Shaping a minibinder against the small subunit of exodeoxyribonuclease 7

The target was the exodeoxyribonuclease 7 small subunit from Ornithinimicrobium: MSQTTPPQDETVPVAGLSYEQARDELVGLVARIESGQVPLEESMLLWERGEALAAHCQAKLDAAQATLDRATGEDAASRAADADDEPEGDAAG

The starting design was a minibinder of 79 residues: SEIEEEYEELETILIKLAKAIMKKIYKVIPEIPTPENIKKAIRILKKIQKRFPKPLPEVAKEAKKLAEKLEKKLKKKKK

Here is the predicted structure of the unmutated complex.
């Protein structure tokens, strides 16, 4: 169960973004600030949104990790060929 | 694992974000116009100092220097 925040401005609310959408926007914010085309006030607003996007990404990763931990039951004894093995039929998981 | 790779990628992006905003602040120090904007910039720099103390000591050191410059400027504007 996730908690949502109300929408803020005309910008897309961070809470509604997927992990990939939030990550891609965060990369774009970095590029905008790096360009030097954005004045300081706006750059600091972009920083604030970047922090929110990063927190959202973190929360998504934490949730995915928790789901994985639960599904594997802490994977107490199994270490069989987990590393870099790419069986092509493994999509059934 | 994919999740570990995503955590690492996120950290890399955050480092770039910190460097980008620090570069912007540094570039405009002579013309930061208001005490409010100076205070906001100081707050950002202090967050960067706390976020990256070990793997990027140069970033933390730069953030500290910039924050000190801005605090001095803030004192002048309060007169």
């Amino acid at each position: 169960m996730s908690q949502t925040t109300p929408p803020q401005d005309e910008t897309v609310p961070v809470a509604g973004l997927s992990y990939e959408q939030a990550r891609d926007e965060l990369v774009g914010l970095v590029a905008r600030i790096e360009s030097g085309q954005v004045p300081l006030e706006e750059s600091m607003l972009l920083w604030e949104r970047g922090e929110a996007l990063a927190a959202h990404c973190q929360a998504k990763l934490d949730a995915a990790q928790a789901t994985l931990d639960r599904a594997t039951g802490e994977d107490a004894a199994s270490r069989a060929a987990d590393a870099d093995d790419e069986p092509e039929g493994d999509a059934a998981g | 694992s994919e999740i570990e790779e995503e955590y690492e990628e996120l950290e890399t992006i955050l480092i770039k974000l910190a460097k980008a905003i620090m570069k912007k602040i540094y570039k405009v120090i002579p013309e930061i116009p208001t005490p409010e904007n100076i205070k906001k910039a100081i707050r950002i720099l202090k967050k960067i100092q706390k976020r990256f103390p070990k793997p990027l000591p140069e970033v933390a050191k730069e953030a500290k220097k910039l924050a000190e410059k801005l605090e001095k400027k803030l004192k002048k504007k309060k007169k």

The site was a largely helical face of the target, with Leu26, Val30, Ile33, Met44 and Trp47 offering hydrophobic surface among charged residues such as Arg23, Glu34 and Glu51. The binder laid its first helix along this face, with its second helix beside Met44 and Trp47. Every structure and outcome here was computed, and nothing was measured. At each step, a script made mutations in the best design so far, which I'll call the baseline.

We began with Y7F+I21V, and predicted recognition of the target equalled that of the starting design. Binder Phe7 stayed against target Gln58 and Leu61 but, lacking a hydroxyl, lost the hydrogen bonds to Asp62. The shorter Val21 only grazed target Ser43 and Trp47. New contacts elsewhere, including binder Leu14 against Trp47, may have compensated. The baseline stayed.

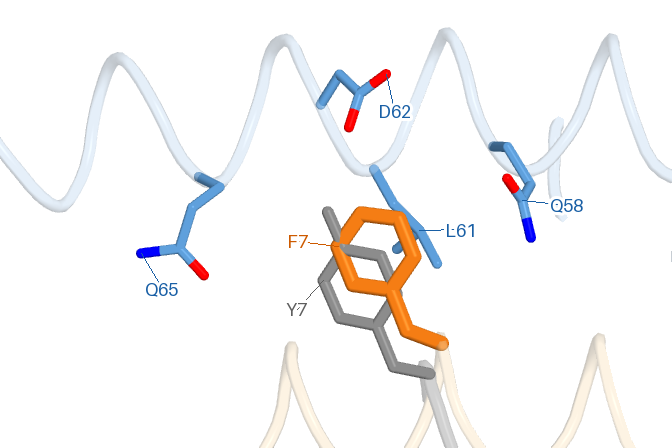
Y7F near target Gln58, Leu61 and Asp62, with the old side chain in gray, the new one in orange and target residues in blue. Only one of the repeated predictions is pictured each time, with dashes for its possible hydrogen bonds; the text follows the consensus of the predictions, so the two can differ.

If I had to sum up the prediction for L14Y+K24Q in a word, it'd be better. Binder Leu14 had touched target Ala54; tyrosine kept that contact and reached Glu51, hydrogen bonding to it. Binder Lys24 had bonded to the backbone of target Val38 and lain against Pro39 and Leu40, whereas glutamine bonded to the backbone of Ile33. Either mutation could have helped, and both entered the baseline.

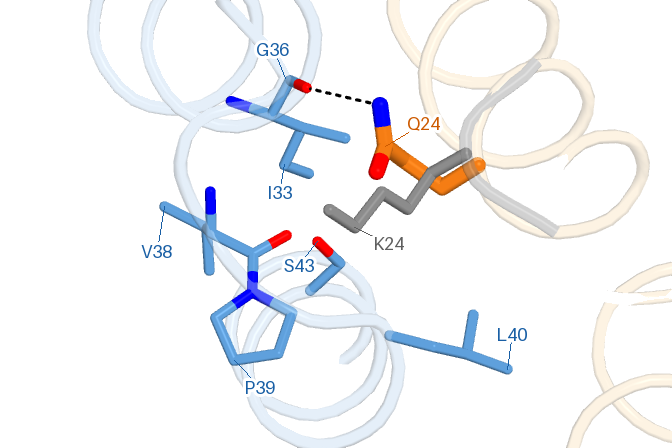
K24Q near target Ile33, Val38, Pro39 and Leu40.

The Y14R+I21L variant, modelled with the target, seemed a weaker binder. Binder Arg14 kept target Ala54 but lost Glu51, despite their opposite charges. Binder Leu21 kept Trp47 but let go of Ser43 and Met44, suggesting that isoleucine's branching fitted there better. The hydrogen bond from binder Gln24 also disappeared.

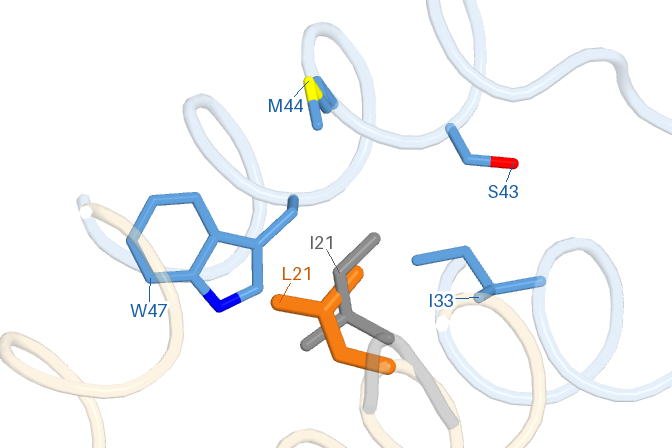
I21L near target Ser43, Met44 and Trp47.

With Y7R+L17N, predicted recognition matched the baseline. Binder Arg7 traded tyrosine's hydrogen bonds for a salt bridge to target Asp62. Binder Asn17 kept Val30 but lost leucine's contacts with Trp47 and Gly50. That salt bridge, and another between binder Glu6 and target Arg23, perhaps offset the lost packing. Neither mutation was kept.

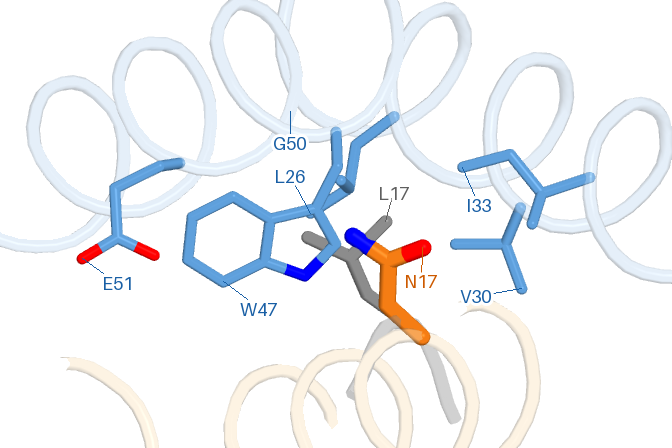
L17N near target Val30, Trp47 and Gly50.

For E4Y+N37T, the computed verdict was better. Binder position 4 had no steady contact with the target before or after. Binder Asn37 had hydrogen bonded to target Glu41 and rested on Met44, while threonine merely brushed these and Leu40. Binder Leu17 gained target Leu26, but the contacts don't really explain the improvement. Both mutations joined the baseline.

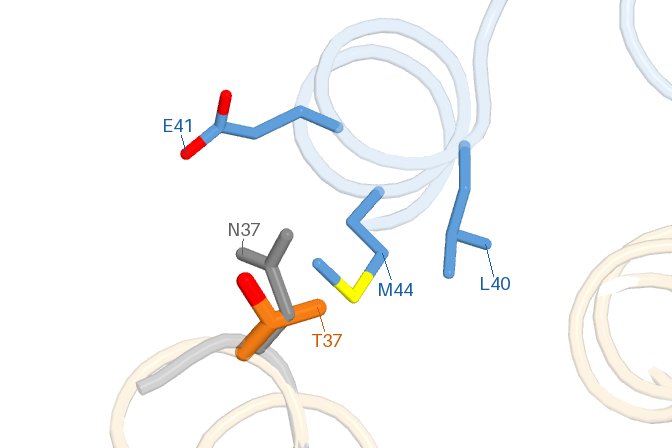
N37T near target Leu40, Glu41 and Met44.

In the model, Y14R+K16R looked like a weaker binder. Binder Arg14 again lost target Glu51, this time hydrogen bonding to Gln58. Binder Lys16 had just skimmed Val30; arginine settled against it and formed a salt bridge with Glu34. Since both Arg14 variants fell behind, I suspect the tyrosine ring's packing was worth more than these new polar contacts.

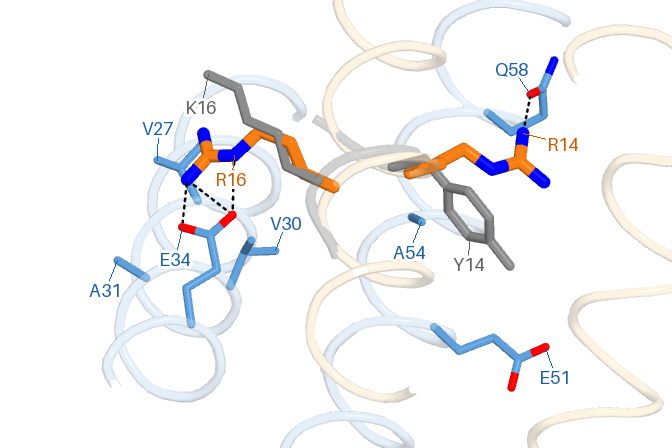
Y14R+K16R near target Val30, Glu34, Glu51, Ala54 and Gln58.

In the Q24F+I44Y variant, predicted recognition was far poorer. Binder Phe24 could not make glutamine's hydrogen bond to target Ile33, and lay against Leu40, Ser43 and Trp47 instead. Binder Tyr44 kept Trp47 but lost Met44. Binder Leu17 and Ile21 also lost contacts, so the rings may have crowded the packing around Trp47.

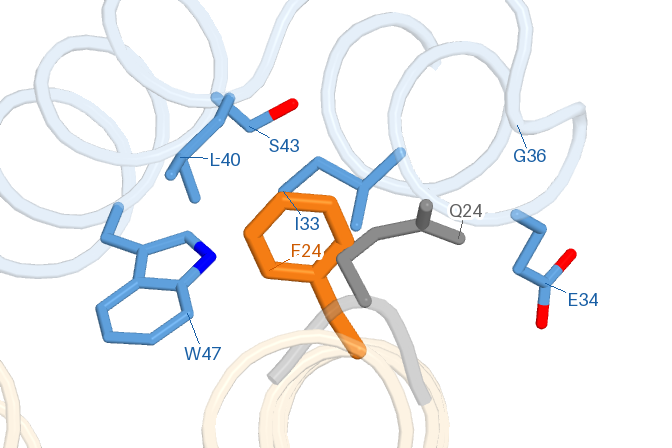
Q24F near target Ile33, Leu40, Ser43 and Trp47.

The prediction for L17F+A20Y was, in a word, worse. Binder Phe17 kept leucine's partners and added target Leu29 and Ile33. Binder Tyr20 kept alanine's contacts with Ile33 and Glu34, added Val30 and hydrogen bonded to Glu34. Yet binder Gln24 lost its hydrogen bond, and binder Lys47 left target Trp47. The extra bulk possibly displaced its neighbours.

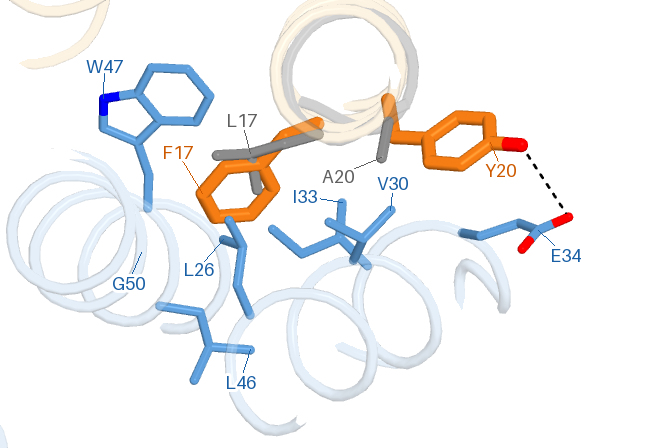
L17F+A20Y near target Leu26, Val30, Ile33, Glu34 and Trp47.

Modelled in complex, L17F+V28A appeared to bind more weakly. Binder Phe17 again reached target Ile33, and Ala28 still touched Leu40, as valine had. Binder Ala20 lost Glu34, and Lys47 again lost Trp47. Phenylalanine was the common thread with the previous step, although it was never tried alone.

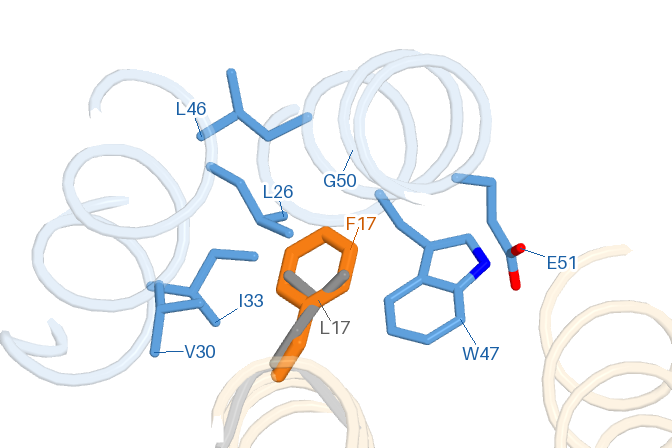
L17F near target Leu26, Val30, Ile33, Trp47 and Gly50.

With I3F+I13T, recognition was predicted to be unchanged. Binder Phe3 met the same target residues as isoleucine, Leu61, Ala64 and Gln65, suggesting room for a ring near the helix end. The smaller binder Thr13 kept Leu26 and gave up Arg23 and Val27, at no evident net cost. The baseline stood.

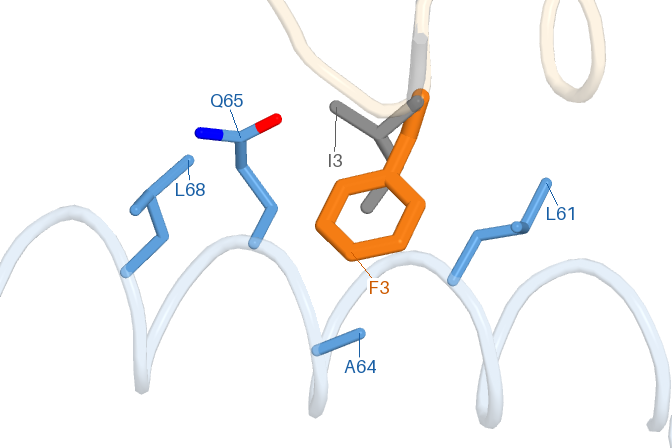
I3F near target Leu61, Ala64 and Gln65.

I'd sum up the computed result for L17Y+T37Y as worse. Binder Tyr17 hydrogen bonded to the backbone of target Trp47 and Glu51 but lost leucine's packing against Trp47. Binder Tyr37 turned threonine's glancing contact into packing on Leu40, Met44 and Trp47. Meanwhile binder Ile21 lost Ser43 and Met44, and Gln24 switched hydrogen bonding partners. Again, rings seemed to disturb an existing fit.

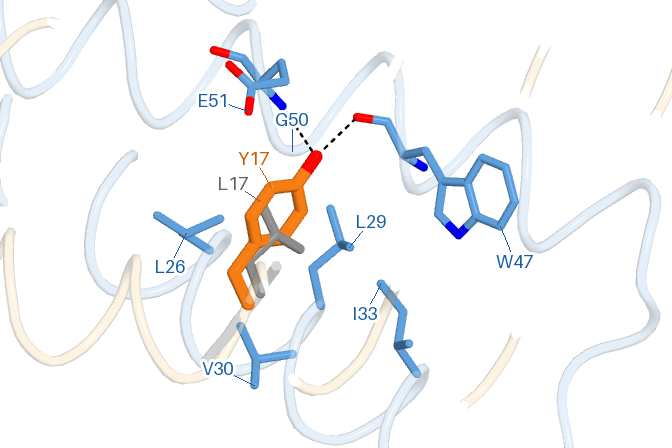
L17Y near target Val30, Ile33, Trp47 and Glu51.

The modelled E6K+I13E variant seemed no different as a binder. Binder Lys6 rested on target Tyr19 and Leu61 just as glutamate had, presumably through the hydrocarbon stretch they share. Binder Glu13 kept Leu26 and Val27 but lost Arg23, forming no salt bridge with it. Both positions looked tolerant, and neither mutation was adopted.

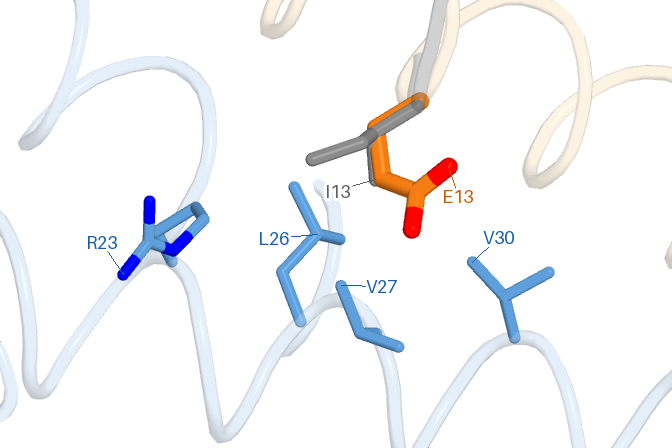
I13E near target Arg23, Leu26 and Val27.

For T37R+K47Y, predicted recognition fell far below the baseline. Binder Arg37 replaced threonine's light touch with a salt bridge to target Glu41. Binder Tyr47 kept lysine's contact with target Trp47 and added a hydrogen bond to Glu51. Binder Leu17 lost Leu26, but that had also happened with I3F+I13T, so the contacts leave this large drop unexplained.

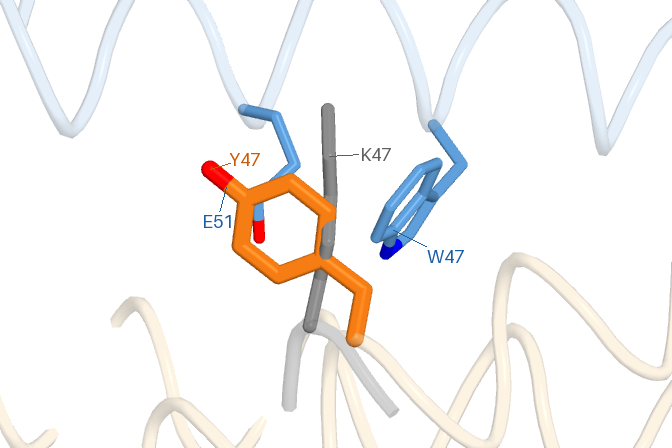
K47Y near target Trp47 and Glu51.

The one-word prediction for L10I+I44L was worse. Binder Leu10 had sat against target Ala54, Cys57 and Gln58; isoleucine lost Gln58 and picked up Tyr19 and Arg23. Binder Leu44 kept isoleucine's partners, Met44 and Trp47. These swaps only move a branch, so shape may have mattered, as may isoleucine's lower helix propensity at position 10.

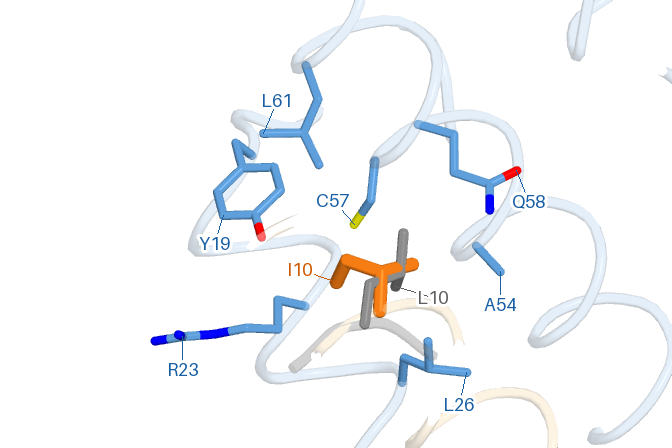
L10I near target Tyr19, Arg23, Ala54, Cys57 and Gln58.

Modelled with the target, A20D+Q24Y seemed a much weaker binder. Where binder Ala20 had fitted against target Ile33 and Glu34, aspartate lost Ile33 and put a negative charge beside Glu34. Binder Tyr24 also left Ile33, bonding to the backbone of Val38 and lying along Pro39, Leu40 and Ser43. Charge repulsion and the bulky ring were both plausible causes.

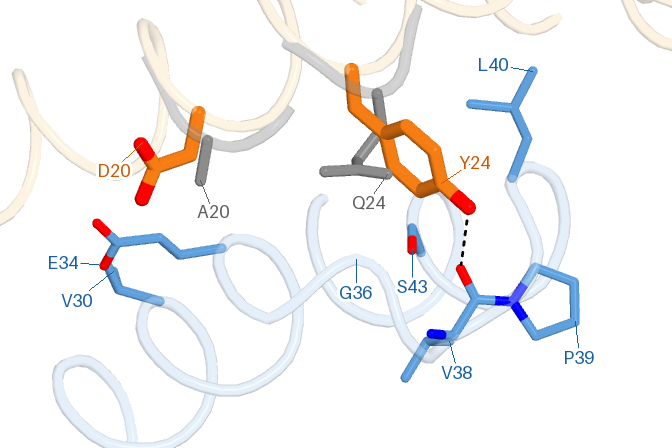
A20D+Q24Y near target Glu34, Val38, Pro39, Leu40 and Ser43.

In the Q24S+T37I variant, predicted recognition was level with the baseline. Binder Ser24 lost the hydrogen bond to target Ile33 and made only faint contact, while binder Ile37 leaned on Glu41 more steadily than threonine had. That bond was evidently dispensable in this pairing, which suggested that its loss alone did not explain the results with rings at 24. The baseline was retained.

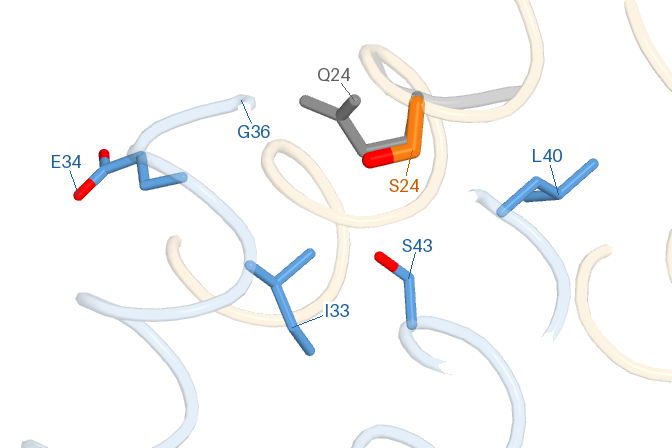
Q24S near target Ile33, Leu40 and Ser43.

For Y14G+Q24N, my word for the prediction would be worse. Binder Asn24 preserved glutamine's packing and hydrogen bond at target Ile33. Binder Gly14, with no side chain, lost Glu51 and Ala54. Glycine also tends to destabilize helices, making it the likelier cause.

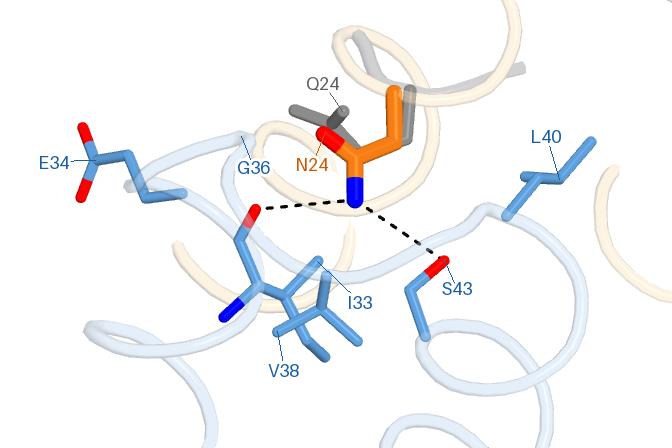
Q24N near target Ile33, Glu34 and Gly36.

The K23M+R51M variant seemed, in the model, to bind more weakly. Binder Lys23 and Arg51 had only brushed target Glu34 and Gln58, respectively, and neither methionine made steady contact. Removing positive charge near an acidic target may have hurt, though the direct contacts say little.

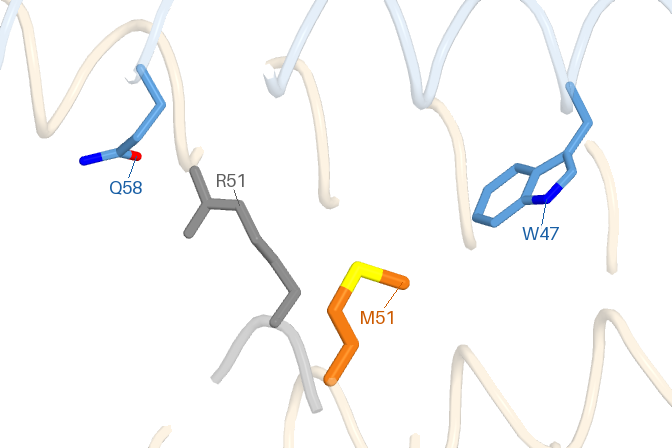
R51M near target Trp47 and Gln58.

The best design overall carried E4Y+L14Y+K24Q+N37T. It was predicted to bind far better than the start, with a confidently modelled interface: SEIYEEYEELETIYIKLAKAIMKQIYKVIPEIPTPETIKKAIRILKKIQKRFPKPLPEVAKEAKKLAEKLEKKLKKKKK

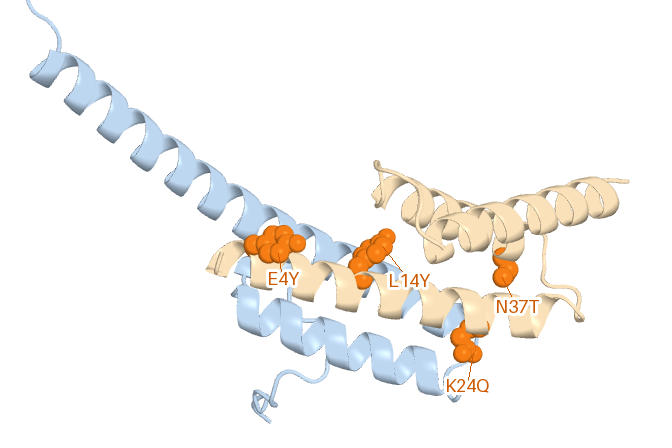
The final complex, with the target in pale blue, the binder in pale orange and the side chains that differ from the start as orange spheres.

So what does this target want? Mutations always came in pairs, so single-position preferences are inferences. The predictions favor an aliphatic core on the binder: Leu10 against target Ala54 and Cys57, Leu17 against Val30 and Trp47, and Ile21 and Ile44 against Met44 and Trp47. They favor tyrosine at binder position 14, covering target Glu51 and Ala54, a small uncharged residue at 20 beside Ile33 and Glu34, and a modest polar residue such as glutamine at 24. Threonine or isoleucine suited 37, and Tyr4 belonged to the best design without any clear interface role.

Binder positions 3, 6, 7 and 13 touched the target but accepted substitutes, and even asparagine at 17 was tolerated in one pairing. The predictions favor keeping binder Lys23, Lys47 and Arg51, and avoiding rings at 17, 20, 24 and 44, an acid at 20, and arginine or glycine at 14. Above all, they favor preserving the fit around target Ile33 and Trp47, since added bulk, hydrogen bonds and salt bridges often came with weaker predicted binding.